Q: What are the two sequences?

A: The target is the minor tail protein from Typhavirus, possibly a single domain of it: MAATRLVPIKRIPTGALPPAQETMIDTEEGTVVANSPSLSVTLQNPDDENAATVTVVTPGTVNGLAIEDLEITLAPFGQEGASRIVGNLPVATFGSDVLFQTDADVYIVAYTS

The starting design is a 69-residue minibinder: SREFDRMMRELSKLDPDSREFARLASRIAQYIAEREDKEEKERLKEFLEERPSKFSRRMLWLMEKYMPF

This is the structural model for those sequences.
Amino acid sequence: MAATRLVPIKRIPTGALPPAQETMIDTEEGTVVANSPSLSVTLQNPDDENAATVTVVTPGTVNGLAIEDLEITLAPFGQEGASRIVGNLPVATFGSDVLFQTDADVYIVAYTS
Amino acid sequence: SREFDRMMRELSKLDPDSREFARLASRIAQYIAEREDKEEKERLKEFLEERPSKFSRRMLWLMEKYMPF
């Protein structure tokens, strides 16, 4: 089965309701987003009791060198760090499609300019 | 509106802790926000208050912060 694709939108206006284009990361297959120099992704953990971890997947090697996935920890909802903006995901490191994985409930919204 | 009423009936069938509930609640909130309908906002707020979950609590927080009407 293939990852669920999330299409980035233009920047969100100040005061706009974030859920307009948000979805939840697919816990079975992950969620993939087209990468670009302007890609910005917002992650939010709705769970007020447990932290959540999101993995931003790399191809594993570049020029024969191992490259680790990027792991992001989101604090419980209501605490500082429950939301995080992720940007500057170089194509050479993460590829032209960026895969996000988690086993928790995590909201994701993607923006591009 | 009739579309709002239909979506609320669908929401009432879903487990408040389910991802389906979270997705539909977000869709309903977006529908309300686009039309700035105060009555529908209050109806959704009351519905969510009666069905506590991590998703309903988050939606209530978003509605308070981003829906000033």

All structures and binding effects here are computed estimates that experiments would have to confirm.

Q: Where does the binder sit?

A: Its helices 2 and 4 lie against a surface made mostly of loops. The target offers acidic Glu22, Asp47, Asp48 and Asp105, polar Gln44, and nonpolar or aromatic Met24, Pro46, Phe77 and Tyr107. Each mutation is made in the current lead, initially the starting design.

Q: In helix 4, the binder's Lys54 packs against target Pro46, Asp47 and Asp105, forming a salt bridge with the last. How is binding affected by lysine 54 to phenylalanine?

A: Very negatively, in the prediction. The mutant has no reliable pose, probably because an uncharged ring cannot pair with Asp105.

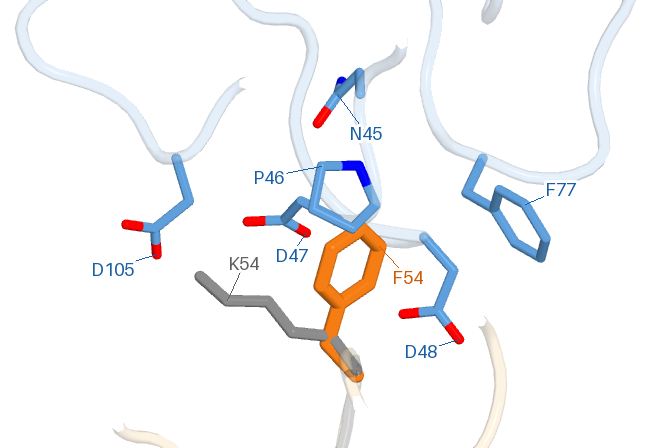
Lysine 54 to phenylalanine, overlaid near target Pro46, Asp47 and Asp105, with the old side chain gray, the new one orange and the target's residues blue. These views use one predicted model apiece and draw its polar contacts as dashes; the text counts only contacts that most of the models share.

Q: Arg57, on the same helix, forms a salt bridge with target Asp48. Is the arginine 57 to asparagine mutant a tighter or looser binder than the current lead?

A: Much looser, as modelled, with no dependable placement. Asparagine is short and neutral, so it presumably loses the bridge.

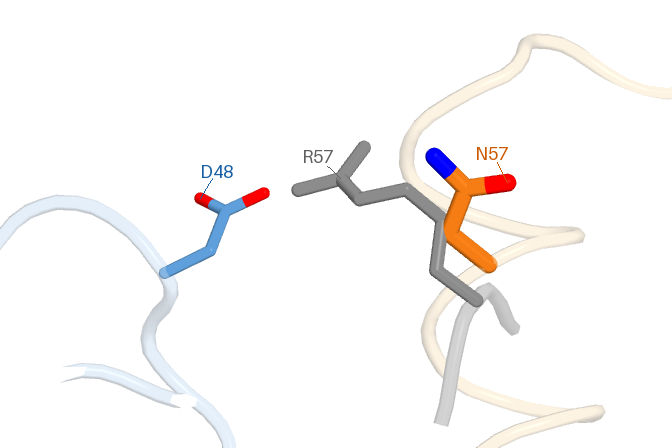
Arginine 57 to asparagine, overlaid near target Asp48.

Q: The binder's loop residue Met67 only grazes target Leu17. If built, would the methionine 67 to aspartate mutant beat the current lead?

A: Most likely yes, by the prediction, and it becomes the current lead. Asp67 makes no lasting target contact, while Arg57 gains packing against target Asp48 and Lys54 loses it against target Pro46. Aspartate may suit an exposed position better, but the contacts give no clear explanation.

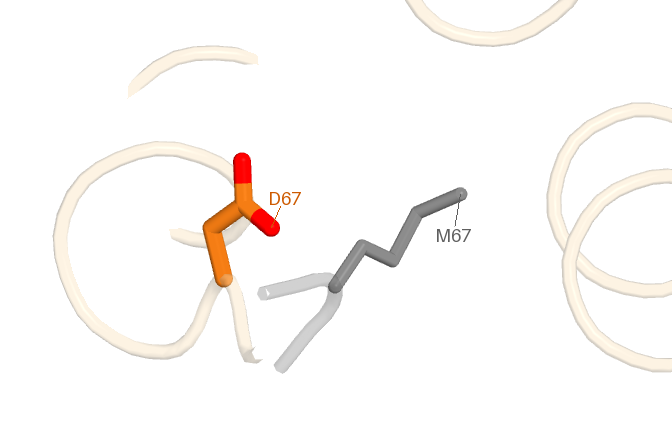
Methionine 67 to aspartate, overlaid, with no target residue close enough to draw.

Q: In helix 2, Arg23 just brushes target Gln21. Does the arginine 23 to leucine mutant bind more tightly?

A: Yes, it is predicted to, and it takes over as the current lead. Leu23 packs against target Thr23, whose methyl group plausibly suits a nonpolar partner. The pose also shifts: Ser26 hydrogen-bonds to and packs against target Glu22, Arg58 gains a hydrogen bond to target Tyr107, and Arg57 loses its packing against target Asp48.

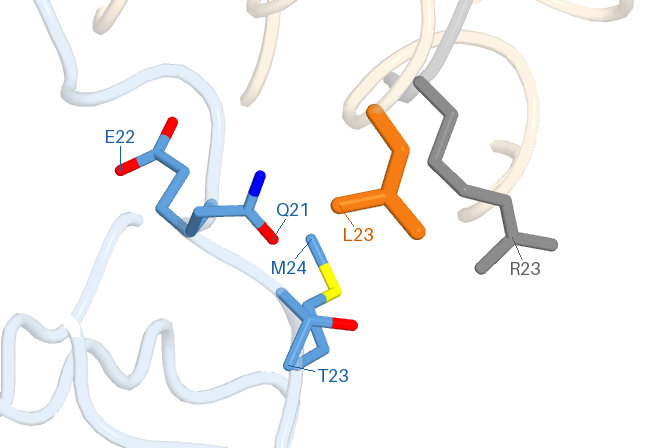
Arginine 23 to leucine, beside target Gln21, Glu22 and Thr23.

Q: Arg58, in helix 4, forms a salt bridge with target Glu22, hydrogen-bonds to Gln44 and Tyr107, and packs against Pro46, Phe77 and Tyr107. Does the arginine 58 to phenylalanine mutant outperform the current lead?

A: No, it is expected to underperform badly. The binder adopts a different pose, with Phe58 against target Gln44, Tyr107 and Val109. Packing apparently cannot replace arginine's polar network.

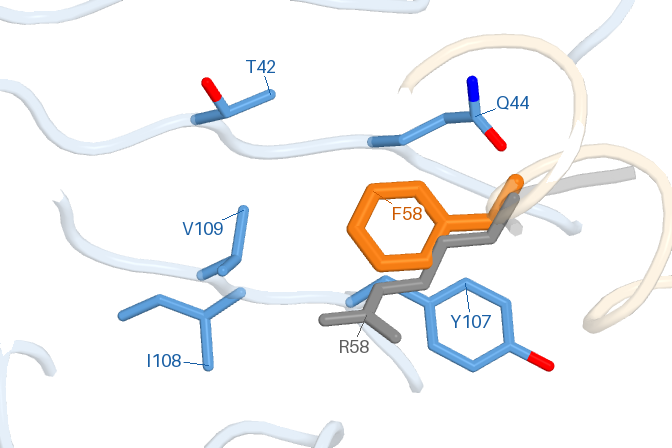
Arginine 58 to phenylalanine, overlaid near target Gln44, Tyr107 and Val109.

Q: Phe55, also in helix 4, rests against target Met24, Pro46, Asp105 and Tyr107. What does phenylalanine 55 to valine do to binding?

A: Predicted binding drops sharply, and the pose becomes uncertain. Valine is nonpolar too, but probably too small to span this patch.

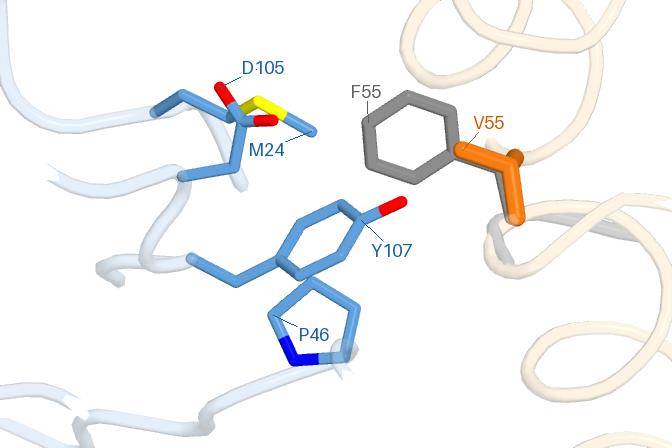
Phenylalanine 55 to valine, overlaid near target Met24, Pro46, Asp105 and Tyr107.

Q: The binder's Leu23 packs against target Thr23. Is binding tighter or looser with leucine 23 to alanine?

A: Far looser, as computed. Ala23 keeps no stable contact. Since arginine also does worse than leucine, the position seems to need both reach and nonpolar character.

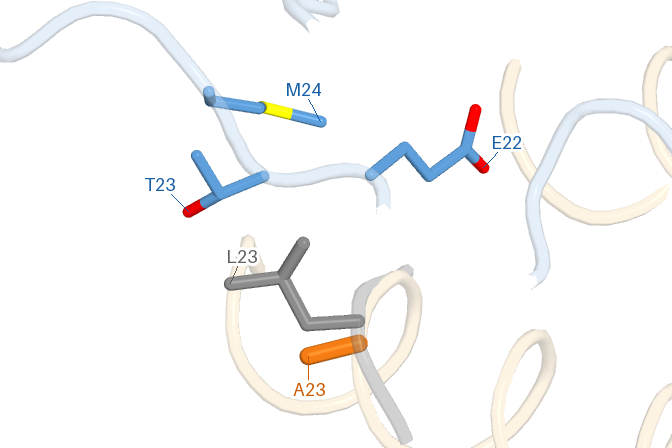
Leucine 23 to alanine, beside target Glu22, Thr23 and Met24.

Q: Ala29, in helix 2, lightly touches target Pro18. Would the alanine 29 to methionine mutant beat the current lead?

A: Probably not; they are predicted to be about even, so alanine stays. Met29 finds no consistent partner, and its extra length seems to go unused.

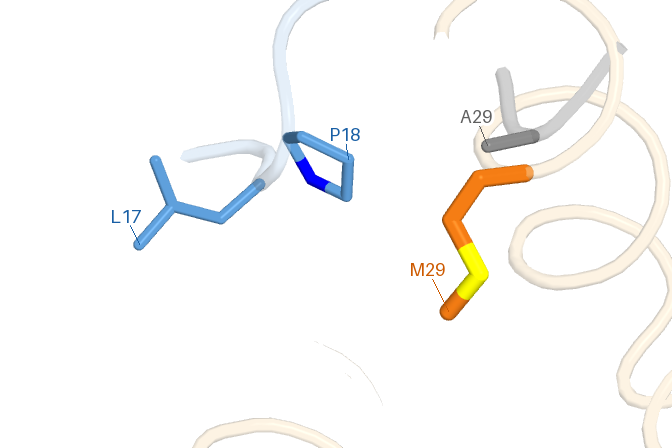
Alanine 29 to methionine, near target Leu17 and Pro18.

Q: Back at Phe55, which lies against target Met24, Pro46, Asp105 and Tyr107, does phenylalanine 55 to lysine tighten binding?

A: No, modelled binding is much weaker. In a shifted pose, Lys55 packs against target Met24 and Asp105 and forms a salt bridge with Asp105, but Lys54 loses its own. The mutation seems merely to trade bridges while giving up the ring's packing.

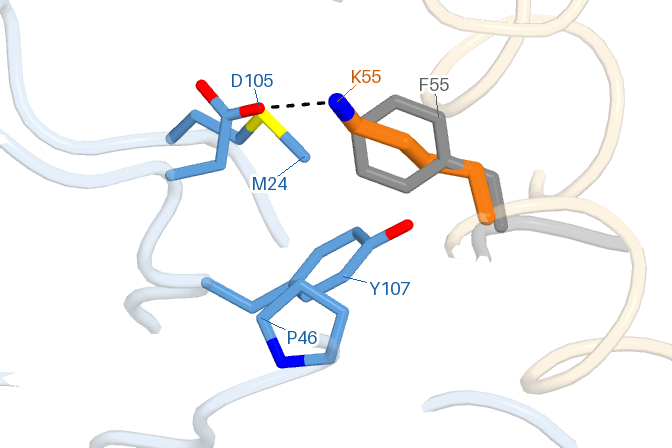
Phenylalanine 55 to lysine, among target Met24, Pro46, Asp105 and Tyr107.

Q: Ala33, in helix 2, packs against target Leu17. Does the alanine 33 to arginine mutant outperform the current lead?

A: Yes, it does in the prediction, and it is now the current lead. Arg33 holds no regular target contact, so the contacts don't explain the gain. General attraction to the acidic target is one possibility.

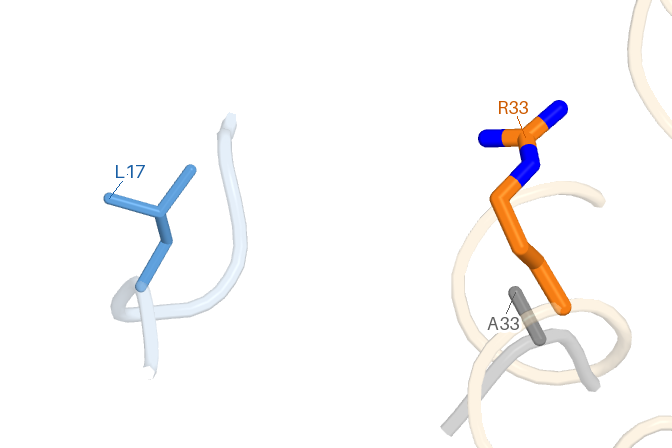
Alanine 33 to arginine, near target Leu17.

Q: Gln30, in the same helix, sits against target Pro19. How does glutamine 30 to aspartate affect binding?

A: It doesn't, really, as far as the prediction goes, and Gln30 is kept. Asp30 only skims target Ala20, which suggests the proline contact matters little.

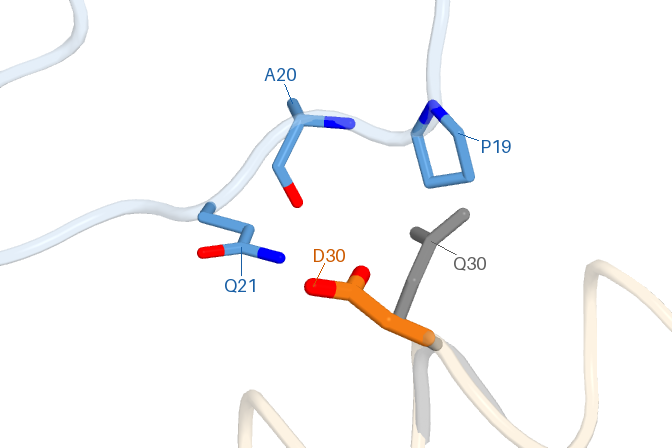
Glutamine 30 to aspartate, beside target Pro19, Ala20 and Gln21.

Q: One turn along, Glu34 also packs against target Pro19. Is the glutamate 34 to glutamine mutant tighter or looser?

A: Neither; predicted affinity roughly matches the current lead, which stays. Gln34 keeps that packing, and Gln30 gains a hydrogen bond to the backbone of target Ala20. The charge here appears unimportant.

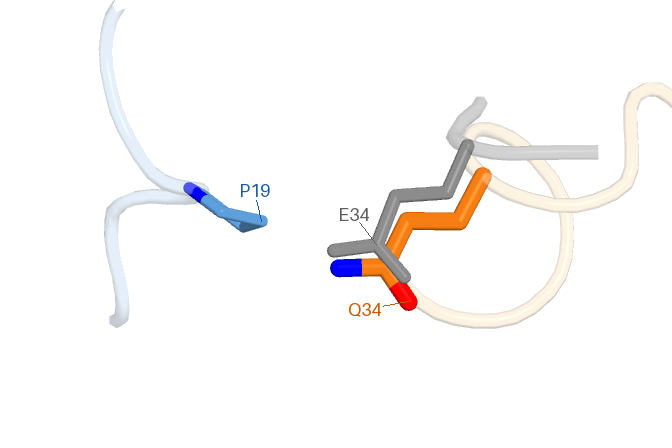
Glutamate 34 to glutamine, beside target Pro19.

Q: The binder's Arg58 has polar links to target Glu22, Gln44 and Tyr107, along with its packing. Would the arginine 58 to lysine mutant beat the current lead?

A: Probably not; it is predicted to fall far short, with no trustworthy pose. Lysine keeps the charge, so the site likely needs arginine's flat guanidinium group, which can donate hydrogen bonds to several partners at once.

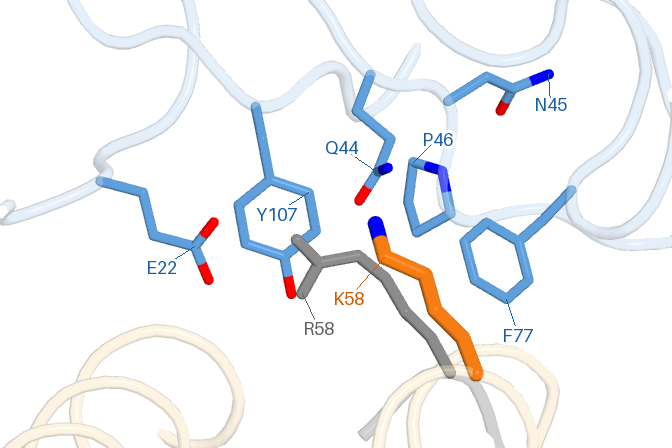
Arginine 58 to lysine, overlaid near target Glu22, Gln44 and Tyr107.

Q: In the current lead, Phe55 contacts target Met24, Pro46 and Asp105. Does the phenylalanine 55 to arginine mutant bind more tightly?

A: No, computed binding is far weaker, and no clear pose emerges. As with lysine, a positive charge seems a poor substitute for the nonpolar ring, even beside Asp105.

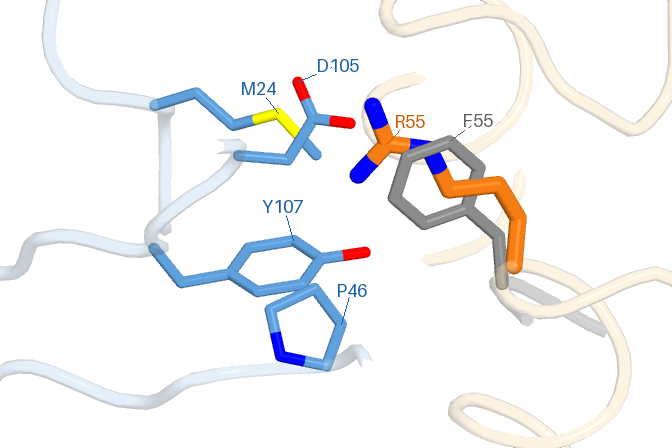
Phenylalanine 55 to arginine, overlaid near target Met24, Pro46 and Asp105.

Q: The binder's Lys54 now packs against target Asp47 and Asp105, still bridging to the latter. Does lysine 54 to glutamate outperform the current lead?

A: No, it is predicted to do much worse, without a settled pose. Reversing the charge presumably replaces attraction to these aspartates with repulsion.

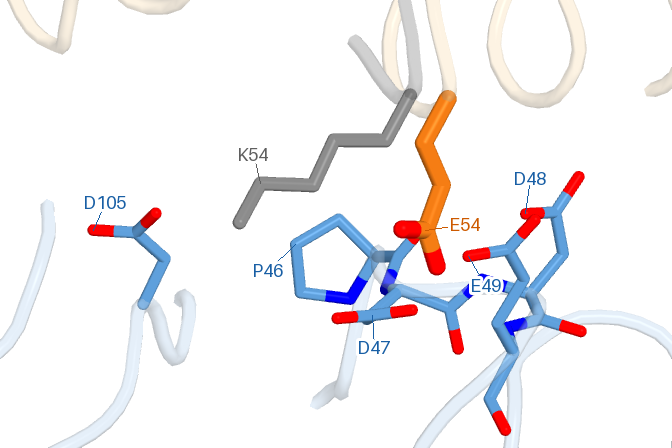
Lysine 54 to glutamate, overlaid near target Asp47, Asp48 and Asp105.

Q: With Phe55 against target Met24, Pro46 and Asp105, how is binding affected by phenylalanine 55 to tyrosine?

A: Strongly and negatively, as modelled. Tyr55 packs against target Met24, Pro46 and Tyr107 and hydrogen-bonds to Asp105, so the contacts don't account for the loss. Burying the hydroxyl may cost more than its hydrogen bond returns.

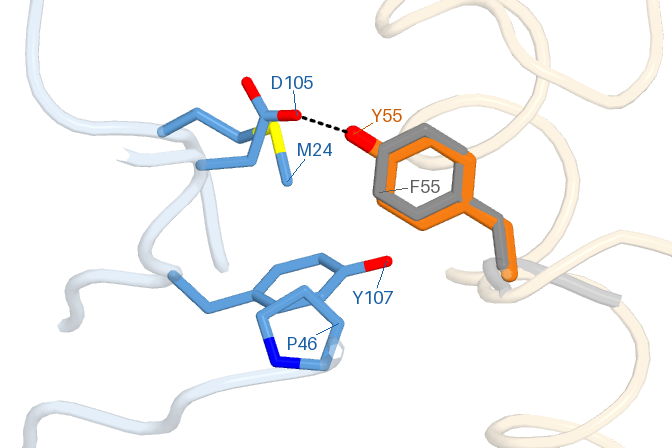
Phenylalanine 55 to tyrosine, among target Met24, Pro46, Asp105 and Tyr107.

Q: Given Lys54's packing against target Asp47 and its bridge to Asp105, is the lysine 54 to isoleucine mutant tighter or looser?

A: Much looser, by the prediction, and its placement is unreliable. Aromatic, acidic and aliphatic replacements all fare poorly, pointing to the positive charge as what matters.

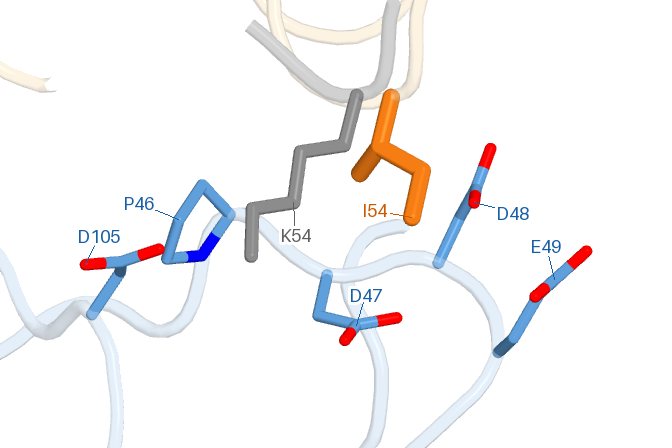
Lysine 54 to isoleucine, overlaid near target Pro46, Asp47 and Asp105.

Q: Which design comes out best overall?

A: The one combining methionine 67 to aspartate, arginine 23 to leucine and alanine 33 to arginine. It is predicted to bind far better than the starting design, with a confidently modelled interface.

Its sequence is: SREFDRMMRELSKLDPDSREFALLASRIAQYIREREDKEEKERLKEFLEERPSKFSRRMLWLMEKYDPF

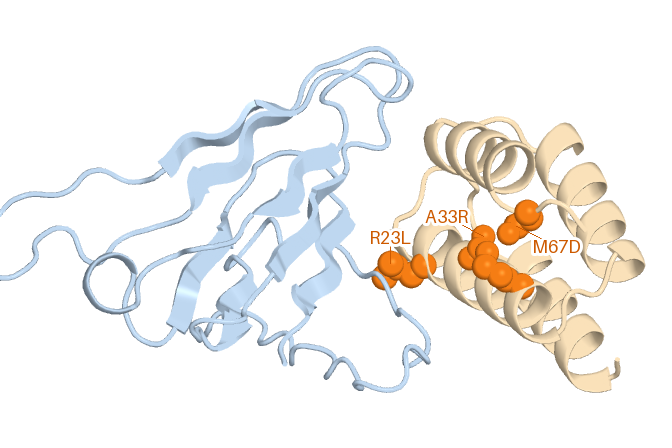
The whole final complex, with the target pale blue, the binder pale orange and the side chains that differ from the start as orange spheres.

Q: What does this target want from a binder?

A: The predictions favor positive charges on helix 4 facing the target's acids: Lys54 for Asp105, Arg57 for Asp48, and specifically arginine at 58 for Glu22, Gln44 and Tyr107. They also favor nonpolar packing, from Phe55 against target Met24 and Pro46, and from Leu23 against target Thr23.

Other binder contacts are present but untested by mutation. Arg19 bridges to target Asp105 and hydrogen-bonds to the backbone of Ile25 and Ala104, Ser26 hydrogen-bonds to target Glu22, and Trp61 and Leu62 pack against target Phe77. Binder positions 29, 30 and 34 tolerate the changes tried, while Arg33 and Asp67 are favored without lasting contacts.

The predictions argue against removing helix 4's positive charges at 54, 57 or 58, shrinking Leu23 or Phe55, or putting a charge or hydroxyl at 55. Even close substitutes, lysine at 58 and tyrosine at 55, are expected to weaken binding greatly.